# A minibinder against a LuxR-type protein from Roseivivax

A tyrosine, flanked by an isoleucine and an alanine, marks a short β-strand in the target, an HTH luxR-type domain-containing protein from Roseivivax (the sequence may represent a single domain). A 68-residue minibinder was modelled against this strand and its surroundings. All structures and outcomes described here were computed, and none was measured experimentally.

Target sequence: MATACKTSGSAGILIVDESLILVHAIADAVSRQPDMQGLGRSAPHCIPRDIPTSPPPTIAVLNPLQGDLAPSDLVQHFREDRGVQDLVAYLPQDAACAAHACLRAGFAAVVSRDRSMDKLVTAISTVLADGIYADEQYGPLSDTMIAPEPKAQDPFGLTPREQSVLEGVARGASSKEVARDLGISPKTVETHRARAMRKLGLTARSELVEHSRLNGW

Starting binder: SEDDYFVDVRVKDEDGGSFIFRVDLSSDGDEEELKDRARRFAQSLFPDAEFDLTVRRRSSRFRRRRRR

Co-folded model of the target and the binder:
């Protein structure tokens, strides 16, 4: 059995998730690879307060459904503000639309959380070799599952996640149903809903339904 | 089957650059079926690109290499 020996050439792999247990499990699995060092941060909403600098990570593994930012904004934030070149989306199995949106936005990989850990390691290895990786379960999308295209700049400042939540509420879905459909907690759905309703200046679902009709959702 | 398959899709852009899009397949099939599945996925993401596709089989030797 080869001894895991970290050298100055090991690539730093940042692991971000709201679950501390998952962060530790992924970081440990990644660190078993001799060319990788798993660097964990437990953070809500995909954005850790700080990131490690020894070594500085070049790849971040995260679940964008846990946060407010559109996938393209996450890519830009990590590249420009944190120096992390590539993102790997680590998603629930029923998140095909989110996976497609991530790939279109420039994420380097989409990996299912319901697959074995060696699939995630393979994805990271692919990204380190300047490739892109996807689990087949996320595609190809049918016409009915076309990933949401980024809308033109929303005049009300809604994030894509806030938009998706409000679209579900407008069609009558409960927060629990929206949470299931989006692969996030019902509490996270309520947070997005409250923020979005405040941005729109709305207080009632009937107002949201009318807003939805006027704006073509 | 006990084997996992990847299809490496070499995605070629108009400027002569290329990159590998690796599709991880959860079930087997003959080589042309695997390529067709990966091609459709690649087309949904890169509709204007040309593709060269290569099937790779994941083996027990490959699993042990992930410890490297």
């Amino acid at each position: 059995m080869a001894t895991a020996c970290k050298t100055s050439g090991s690539a730093g792999i940042l692991i971000v998730d709201e679950s501390l247990i998952l962060v530790h499990a992924i970081a440990d699995a990644v660190s078993r690879q001799p060319d990788m060092q798993g660097l964990g941060r437990s953070a809500p909403h995909c954005i850790p307060r700080d990131i490690p600098t020894s070594p500085p990570p070049t790849i971040a593994v995260l679940n964008p459904l846990q946060g407010d930012l559109a996938p393209s904004d996450l890519v830009q934030h990590f590249r420009e503000d944190r120096g992390v070149q590539d993102l790997v989306a680590y998603l629930p199995q029923d998140a095909a639309c989110a996976a497609h949106a991530c790939l279109r936005a420039g994420f380097a990989a989409v990996v299912s959380r319901d697959r074995s850990m060696d699939k995630l390691v393979t994805a990271i290895s692919t990204v380190l070799a300047d490739g892109i990786y996807a689990d087949e379960q996320y595609g190809p999308l049918s016409d009915t599952m076309i990933a949401p295209e980024p809308k033109a700049q929303d005049p009300f400042g809604l994030t894509p996640r806030e938009q998706s939540v409000l679209e579900g509420v407008a069609r009558g879905a409960s927060s629990k149903e929206v949470a299931r459909d989006l692969g996030i907690s019902p509490k996270t759905v309520e947070t997005h809903r409250a923020r979005a309703m405040r941005k729109l200046g709305l207080t009632a679902r009937s107002e949201l339904v009318e807003h939805s009709r006027l704006n073509g959702w | 089957s006990e084997d996992d398959y990847f299809v490496d899709v070499r995605v070629k852009d108009e400027d002569g650059g290329s990159f590998i899009f690796r599709v991880d397949l959860s079930s087997d099939g003959d080589e042309e079926e695997l390529k067709d599945r990966a091609r459709r996925f690649a087309q949904s993401l890169f509709p204007d690109a040309e593709f060269d596709l290569t099937v790779r089989r994941r083996s027990s030797r490959f699993r042990r290499r992930r410890r490297r």

In the starting model, the binder's second strand paired with the target's Ile132 to Glu136, while its helix lay across Leu103 and the loop around Pro140. Below, residues numbered 100 or higher belong to the target, and all others to the binder. Each round mutated the baseline, the best design so far, and was compared with it.

## The paired strand and the adjoining helix

Round 1 introduced Phe21Ser+Arg22Ile+Val23Tyr+Phe41Met. Phe21 had packed on Ile132 and Ala134, Arg22 on Tyr133 and Val23 on Glu136, while Phe41 lay among Leu103, Ala134 and neighbouring residues. The set was predicted to impair binding severely. No reliable pose emerged, perhaps because two aromatic rings had left the hydrophobic centre.

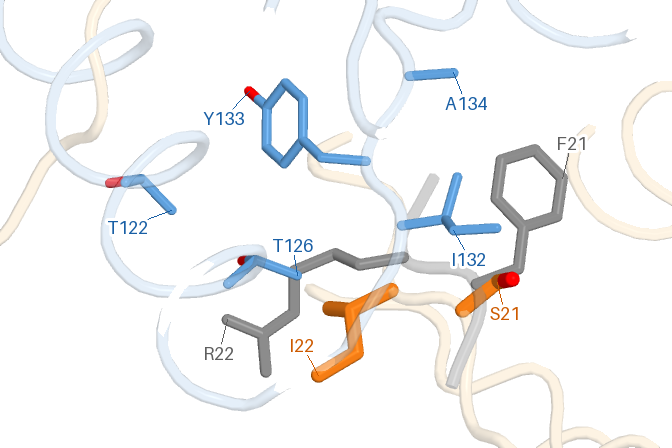
Arg22Ile and Phe21Ser laid onto the baseline pose near Ile132, Tyr133 and Ala134, with old side chains gray, new ones orange and target residues blue. Dashes in these pictures mark polar contacts in a single prediction; the text goes by what most predictions agree on, which may be fewer bonds.

Round 2 tested Arg37His alone, at a helix position that formed a salt bridge with Glu136. Predicted binding fell sharply. The pose shifted, and the histidine hydrogen-bonded to the backbone of Glu136 and Gly139. Shorter and mostly uncharged, it was probably a poor substitute for arginine beside a carboxylate.

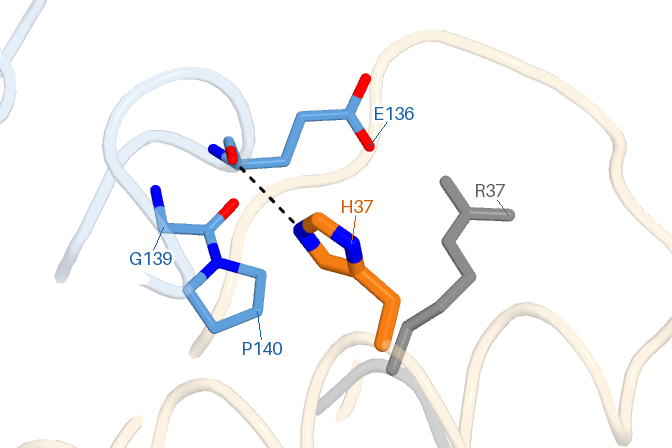
Arg37His beside Glu136, Gly139 and Pro140.

Phe21His+Val23Ser+Arg37Tyr+Phe41His, in round 3, altered the same salt bridge and three side chains that packed around Ile132, Ala134 and Glu136. A large impairment of binding was predicted. The binder could not be placed with confidence, plausibly because polar groups had replaced so much nonpolar surface.

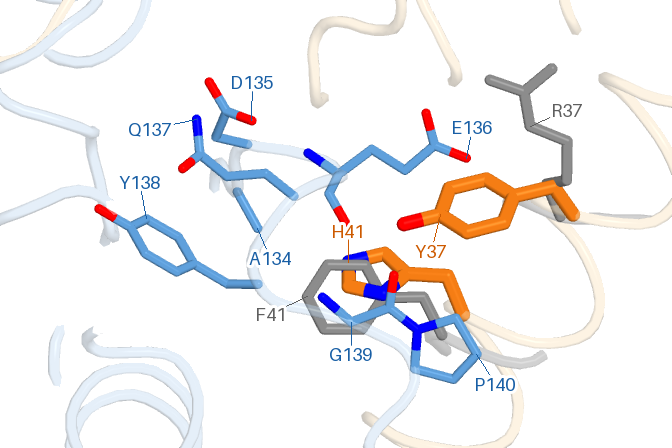
Phe41His and Arg37Tyr laid onto the baseline pose near Ala134, Glu136 and Tyr138.

Round 4 made Ser44Trp, where the serine only grazed His100, Arg104 and Pro140. This was predicted to improve binding, and it became the baseline. In a shifted pose, the indole packed on His100, Gly139 and Pro140, apparently filling space that serine had left empty.

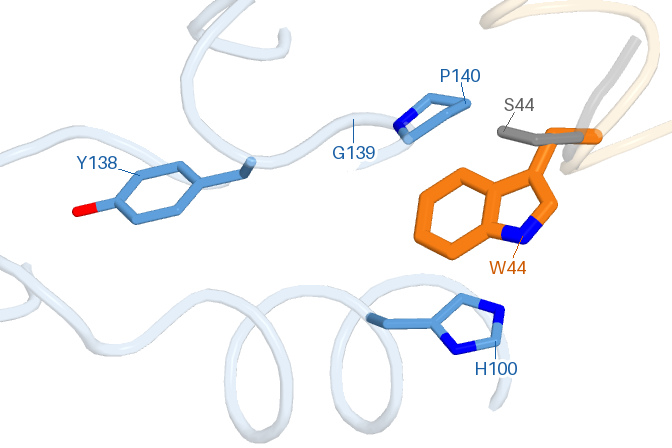
Ser44Trp beside His100, Gly139 and Pro140.

Round 5 combined Arg22Ala+Phe41Trp+Trp44Gln, changing the residues that rested on Tyr133, on the Leu103 and Ala134 patch, and on His100 and Pro140. The combination was expected to impair binding greatly. Trp41 added Asp135 to its contacts and Gln44 reached Leu141 and Ile146, but Ala22 kept only its backbone hydrogen bonds. Lost packing on Tyr133 may have contributed.

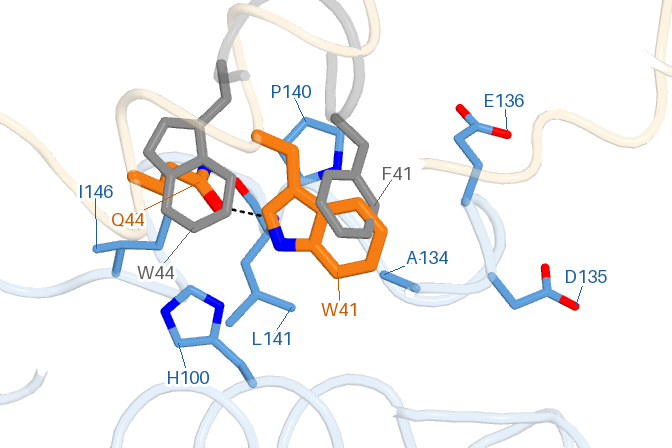
Phe41Trp and Trp44Gln near Ala134, Asp135, Pro140 and Leu141.

Round 6 used Phe41Trp+Trp44Gln+Glu50Arg, the same two helix mutations with one at a residue lacking steady target contact. Binding was again predicted to be much weaker. Trp41 packed as in round 5, Gln44 hydrogen-bonded to the Leu141 backbone, and Arg50 stayed clear of the target. These contacts did not explain the loss.

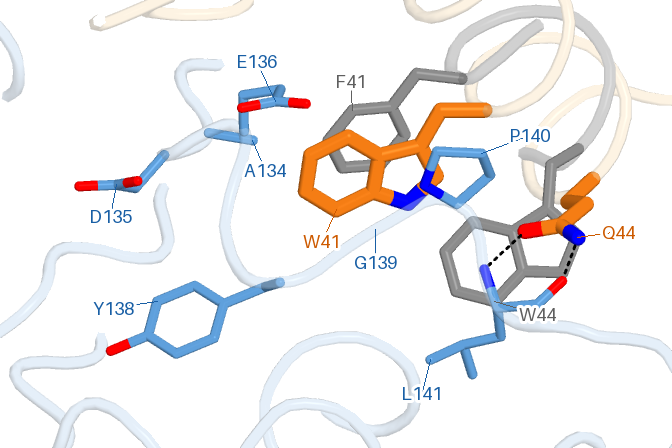
Phe41Trp and Trp44Gln near Glu136, Tyr138, Pro140 and Leu141.

## The basic patch and the rim

In round 7, Phe21Ile+Arg22Met+Asp24Lys changed two residues packed on the target strand and an aspartate that formed salt bridges with Arg115 and Lys119. The mutations were predicted to impair binding heavily, and no dependable pose was found. A lysine facing two positive residues was a likely cause, though it was not tested alone.

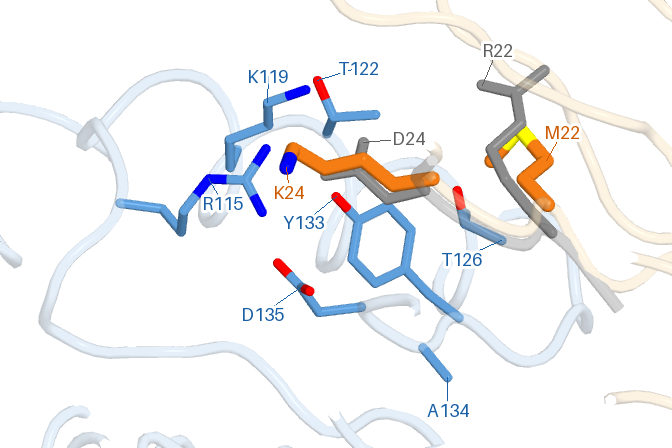
Asp24Lys and Arg22Met laid onto the baseline pose near Arg115, Lys119 and Tyr133.

Round 8 comprised Arg40Lys+Leu45Met+Arg64Lys. Arg40 brushed Pro140, Leu45 packed on Leu103, and Arg64 had no steady partner. Predicted binding was essentially unchanged, and the baseline was kept. These conservative replacements reproduced the old contacts.

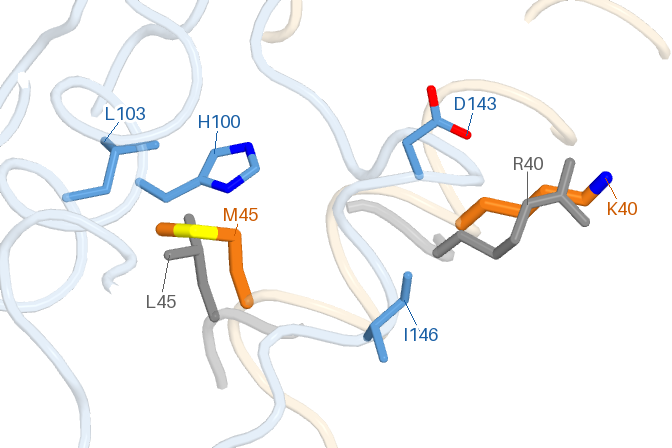
Arg40Lys and Leu45Met with His100, Leu103 and Ile146.

Round 9 brought Asp4His+Phe19Leu+Arg22Ile+Asp24Asn. Both aspartates had paired with Lys119, Phe19 had covered Ile132, and Arg22 had lain on Tyr133. The prediction was a steep loss of binding. Ile22 packed on Thr126 and Tyr133, but Leu19 hardly reached Ile132, and neither His4 nor Asn24 formed a salt bridge. Leaving Lys119 without acidic partners probably hurt.

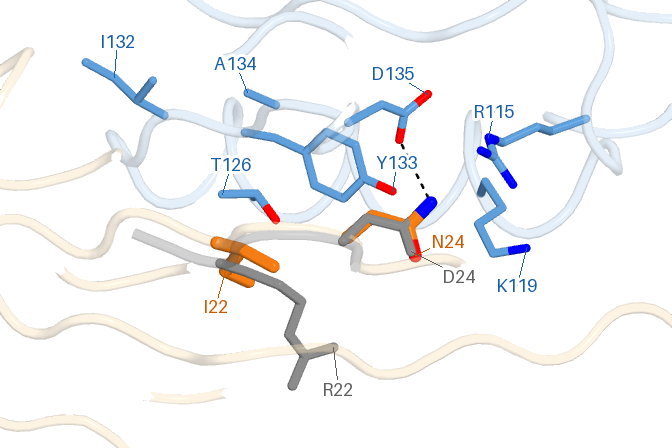
Asp24Asn and Arg22Ile near Arg115, Lys119 and Tyr133, with the old binder laid onto the new pose.

## The Pro140 loop and the Leu103 surface

Round 10 introduced Leu25Phe+Asp36Arg+Trp44Gln. Leu25 had packed on Glu136, Asp36 had no lasting contact, and Trp44 had covered His100, Gly139 and Pro140. Together they were predicted to improve binding, and all were carried forward. Phe25 stayed on Glu136, Arg36 remained free, and Gln44 packed on His100, Pro140, Leu141 and Ile146 while hydrogen-bonding to the Leu141 backbone. An amide may suit this exposed backbone, but Gln44 had also appeared in rounds 5 and 6 and could not be credited alone.

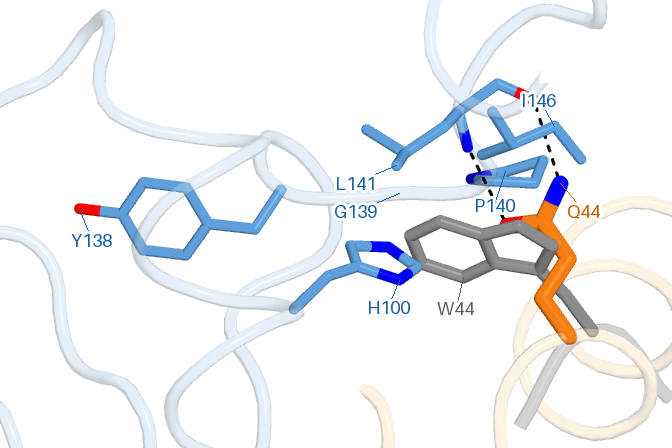
Trp44Gln beside His100, Pro140, Leu141 and Ile146.

Round 11 applied Asp24Met+Gln44Tyr+Leu45Ile to residues contacting Lys119 and Tyr133, the Pro140 loop, and Leu103, respectively. This variant was predicted to impair binding. Met24 still packed but lost the salt bridge and the hydrogen bond to Tyr133, Tyr44 missed Leu141 and Ile146, and Ile45 added His100. The extra packing apparently did not repay the lost polar contacts.

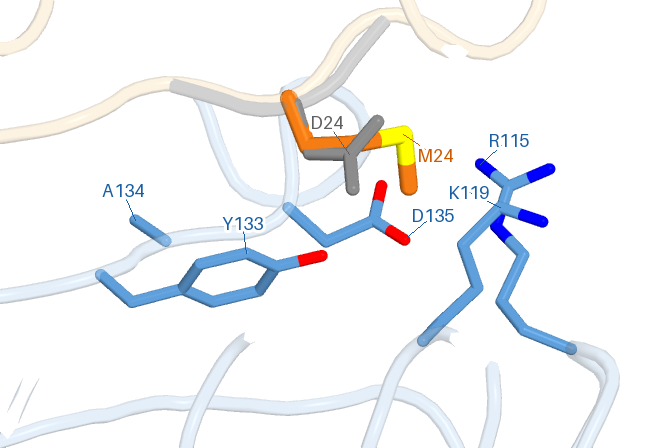
Asp24Met beside Arg115, Lys119 and Tyr133.

Round 12 isolated Leu45Met, at the residue resting on Leu103. It made no appreciable difference to predicted binding and was not retained. Methionine also reached His100 and Arg104, so a wider reach here seemed to add little.

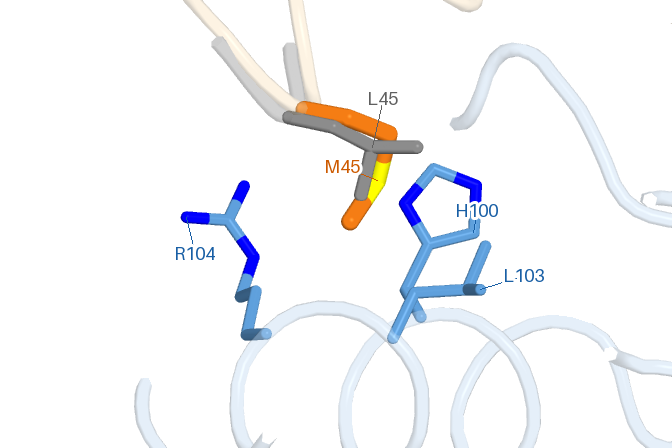
Leu45Met beside His100, Leu103 and Arg104.

Phe19Val+Phe21Tyr+Phe41Trp+Leu45Ala, in round 13, changed the side chains covering Ile132, Ala134 and Leu103. Modelled binding deteriorated drastically. With no trustworthy pose to inspect, the shrinking of residues 19 and 45 and the added hydroxyl at 21 remained only possible causes.

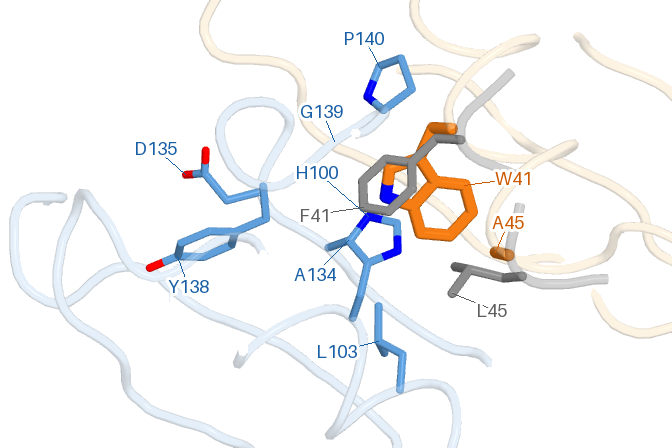
Phe41Trp and Leu45Ala laid onto the baseline pose near His100, Leu103 and Ala134.

Round 14 made Arg22Trp+Phe25His+Arg40Asn+Arg58Asp. The first three had packed on Tyr133, Glu136 and Pro140, while Arg58 sat near the like-charged Lys119. The set was predicted to impair binding greatly. Its placement was uncertain, so no contact could account for the result, and any relief of repulsion at 58 was evidently insufficient.

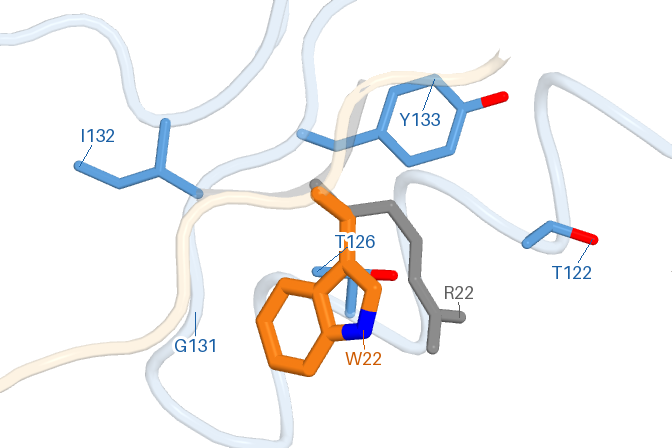
Arg22Trp near Thr122, Thr126 and Tyr133.

In round 15, Phe19Tyr+Phe25Leu+Arg40Ala+Gln44Met replaced residues on Ile132, Glu136 and the Pro140 loop. A major weakening of binding was predicted. Tyr19 and Leu25 kept their partners and Ala40 touched Leu141 instead of Pro140, while Met44 retained only His100 and Pro140. A looser hold on the loop may have been responsible.

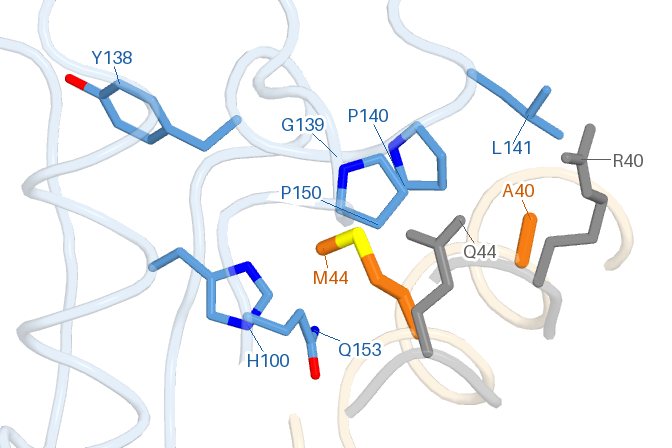
Gln44Met and Arg40Ala near His100, Pro140 and Leu141, with the old binder laid onto the new pose.

## Around Tyr133 and Arg115

Round 16 combined Glu2Leu+Ser26Glu+Phe41Trp+Phe46Tyr. Glu2 had no steady contact, Ser26 hydrogen-bonded to Arg115, Phe41 occupied the Leu103 and Ala134 patch, and Phe46 skimmed Ile132. Binding was predicted to improve, making this the baseline. Glu26 formed a salt bridge with Arg115 and a backbone hydrogen bond to Glu136, and Trp41 gained Asp135 and Glu136 while leaving His100. Leu2 and Tyr46 added no contacts. The new charge pair was a plausible contributor, whereas Trp41 had previously appeared only in poorer variants.

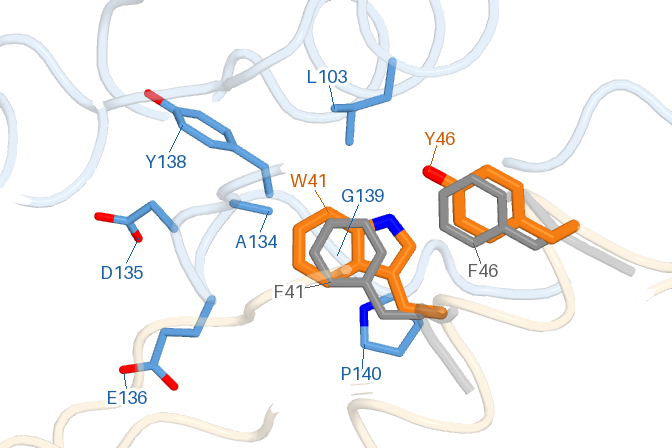
Phe41Trp and Phe46Tyr with Leu103, Ala134, Asp135 and Glu136.

Round 17 tested Arg22Ala alone, where the arginine now packed on Thr126 as well as Tyr133. The truncation was predicted to impair binding severely. Backbone hydrogen bonds to Ile132 and Ala134 survived, but both packing contacts disappeared, as did the bond from Glu26 to Glu136. Strand pairing thus seemed to need side-chain support, although Ile22 had shown in round 9 that such packing did not guarantee a good outcome.

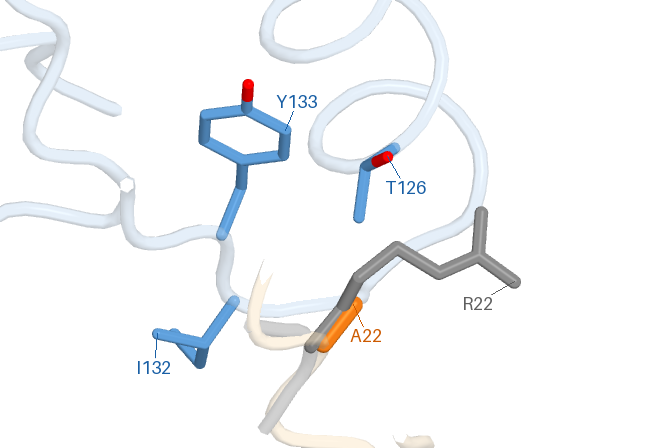
Arg22Ala beside Thr126, Ile132 and Tyr133.

Round 18 made Asp24Glu, lengthening the side chain that paired with Lys119 and hydrogen-bonded to Tyr133. Weaker binding was predicted. Glutamate kept the same contacts, so they offered no explanation, though its extra methylene may have added strain or flexibility.

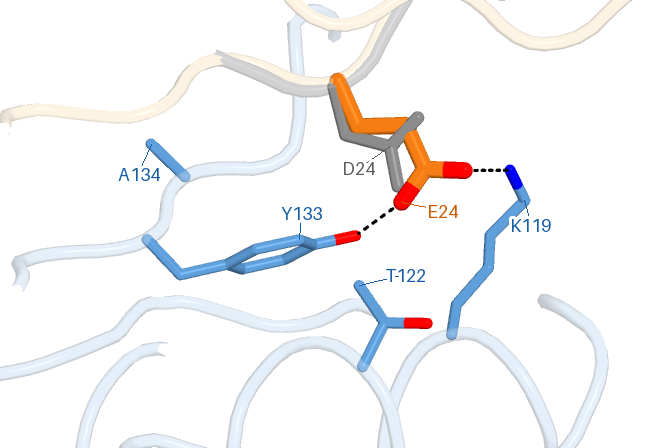
Asp24Glu beside Lys119, Tyr133 and Ala134.

## The interface as a whole

The best design was that of round 16, which had a confidently modelled interface and was predicted to bind far better than the start. It carried Glu2Leu+Leu25Phe+Ser26Glu+Asp36Arg+Phe41Trp+Ser44Gln+Phe46Tyr.

Final binder: SLDDYFVDVRVKDEDGGSFIFRVDFESDGDEEELKRRARRWAQQLYPDAEFDLTVRRRSSRFRRRRRR

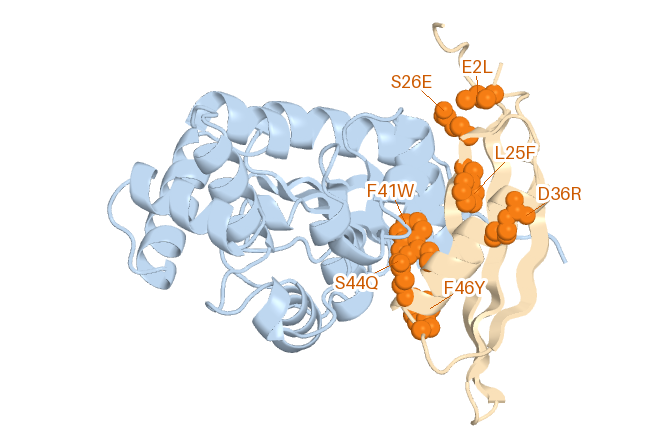
The whole final complex, with the target pale blue, the binder pale orange and side chains that differ from the start as orange spheres.

The predictions favored a binder strand paired with the target's Ile132 to Glu136, with Arg22 lying across Tyr133 and Thr126 and phenylalanines at 19 and 21 covering Ile132. They favored acids facing Lys119 and Arg115, namely Asp4, Glu26 and Asp24, the last preferred even to glutamate, and Arg37 opposite Glu136. On the helix, the best designs had a large aromatic at 41 and, at 44, a side chain able to reach the Pro140 loop, while leucine and methionine served equally at 45.

The clearest changes to avoid were shortening Arg22 to alanine, exchanging Arg37 for histidine and lengthening Asp24. Removing acids from the basic patch and placing small or polar residues on the hydrophobic centre were also disfavored, although that evidence came only from combined mutations.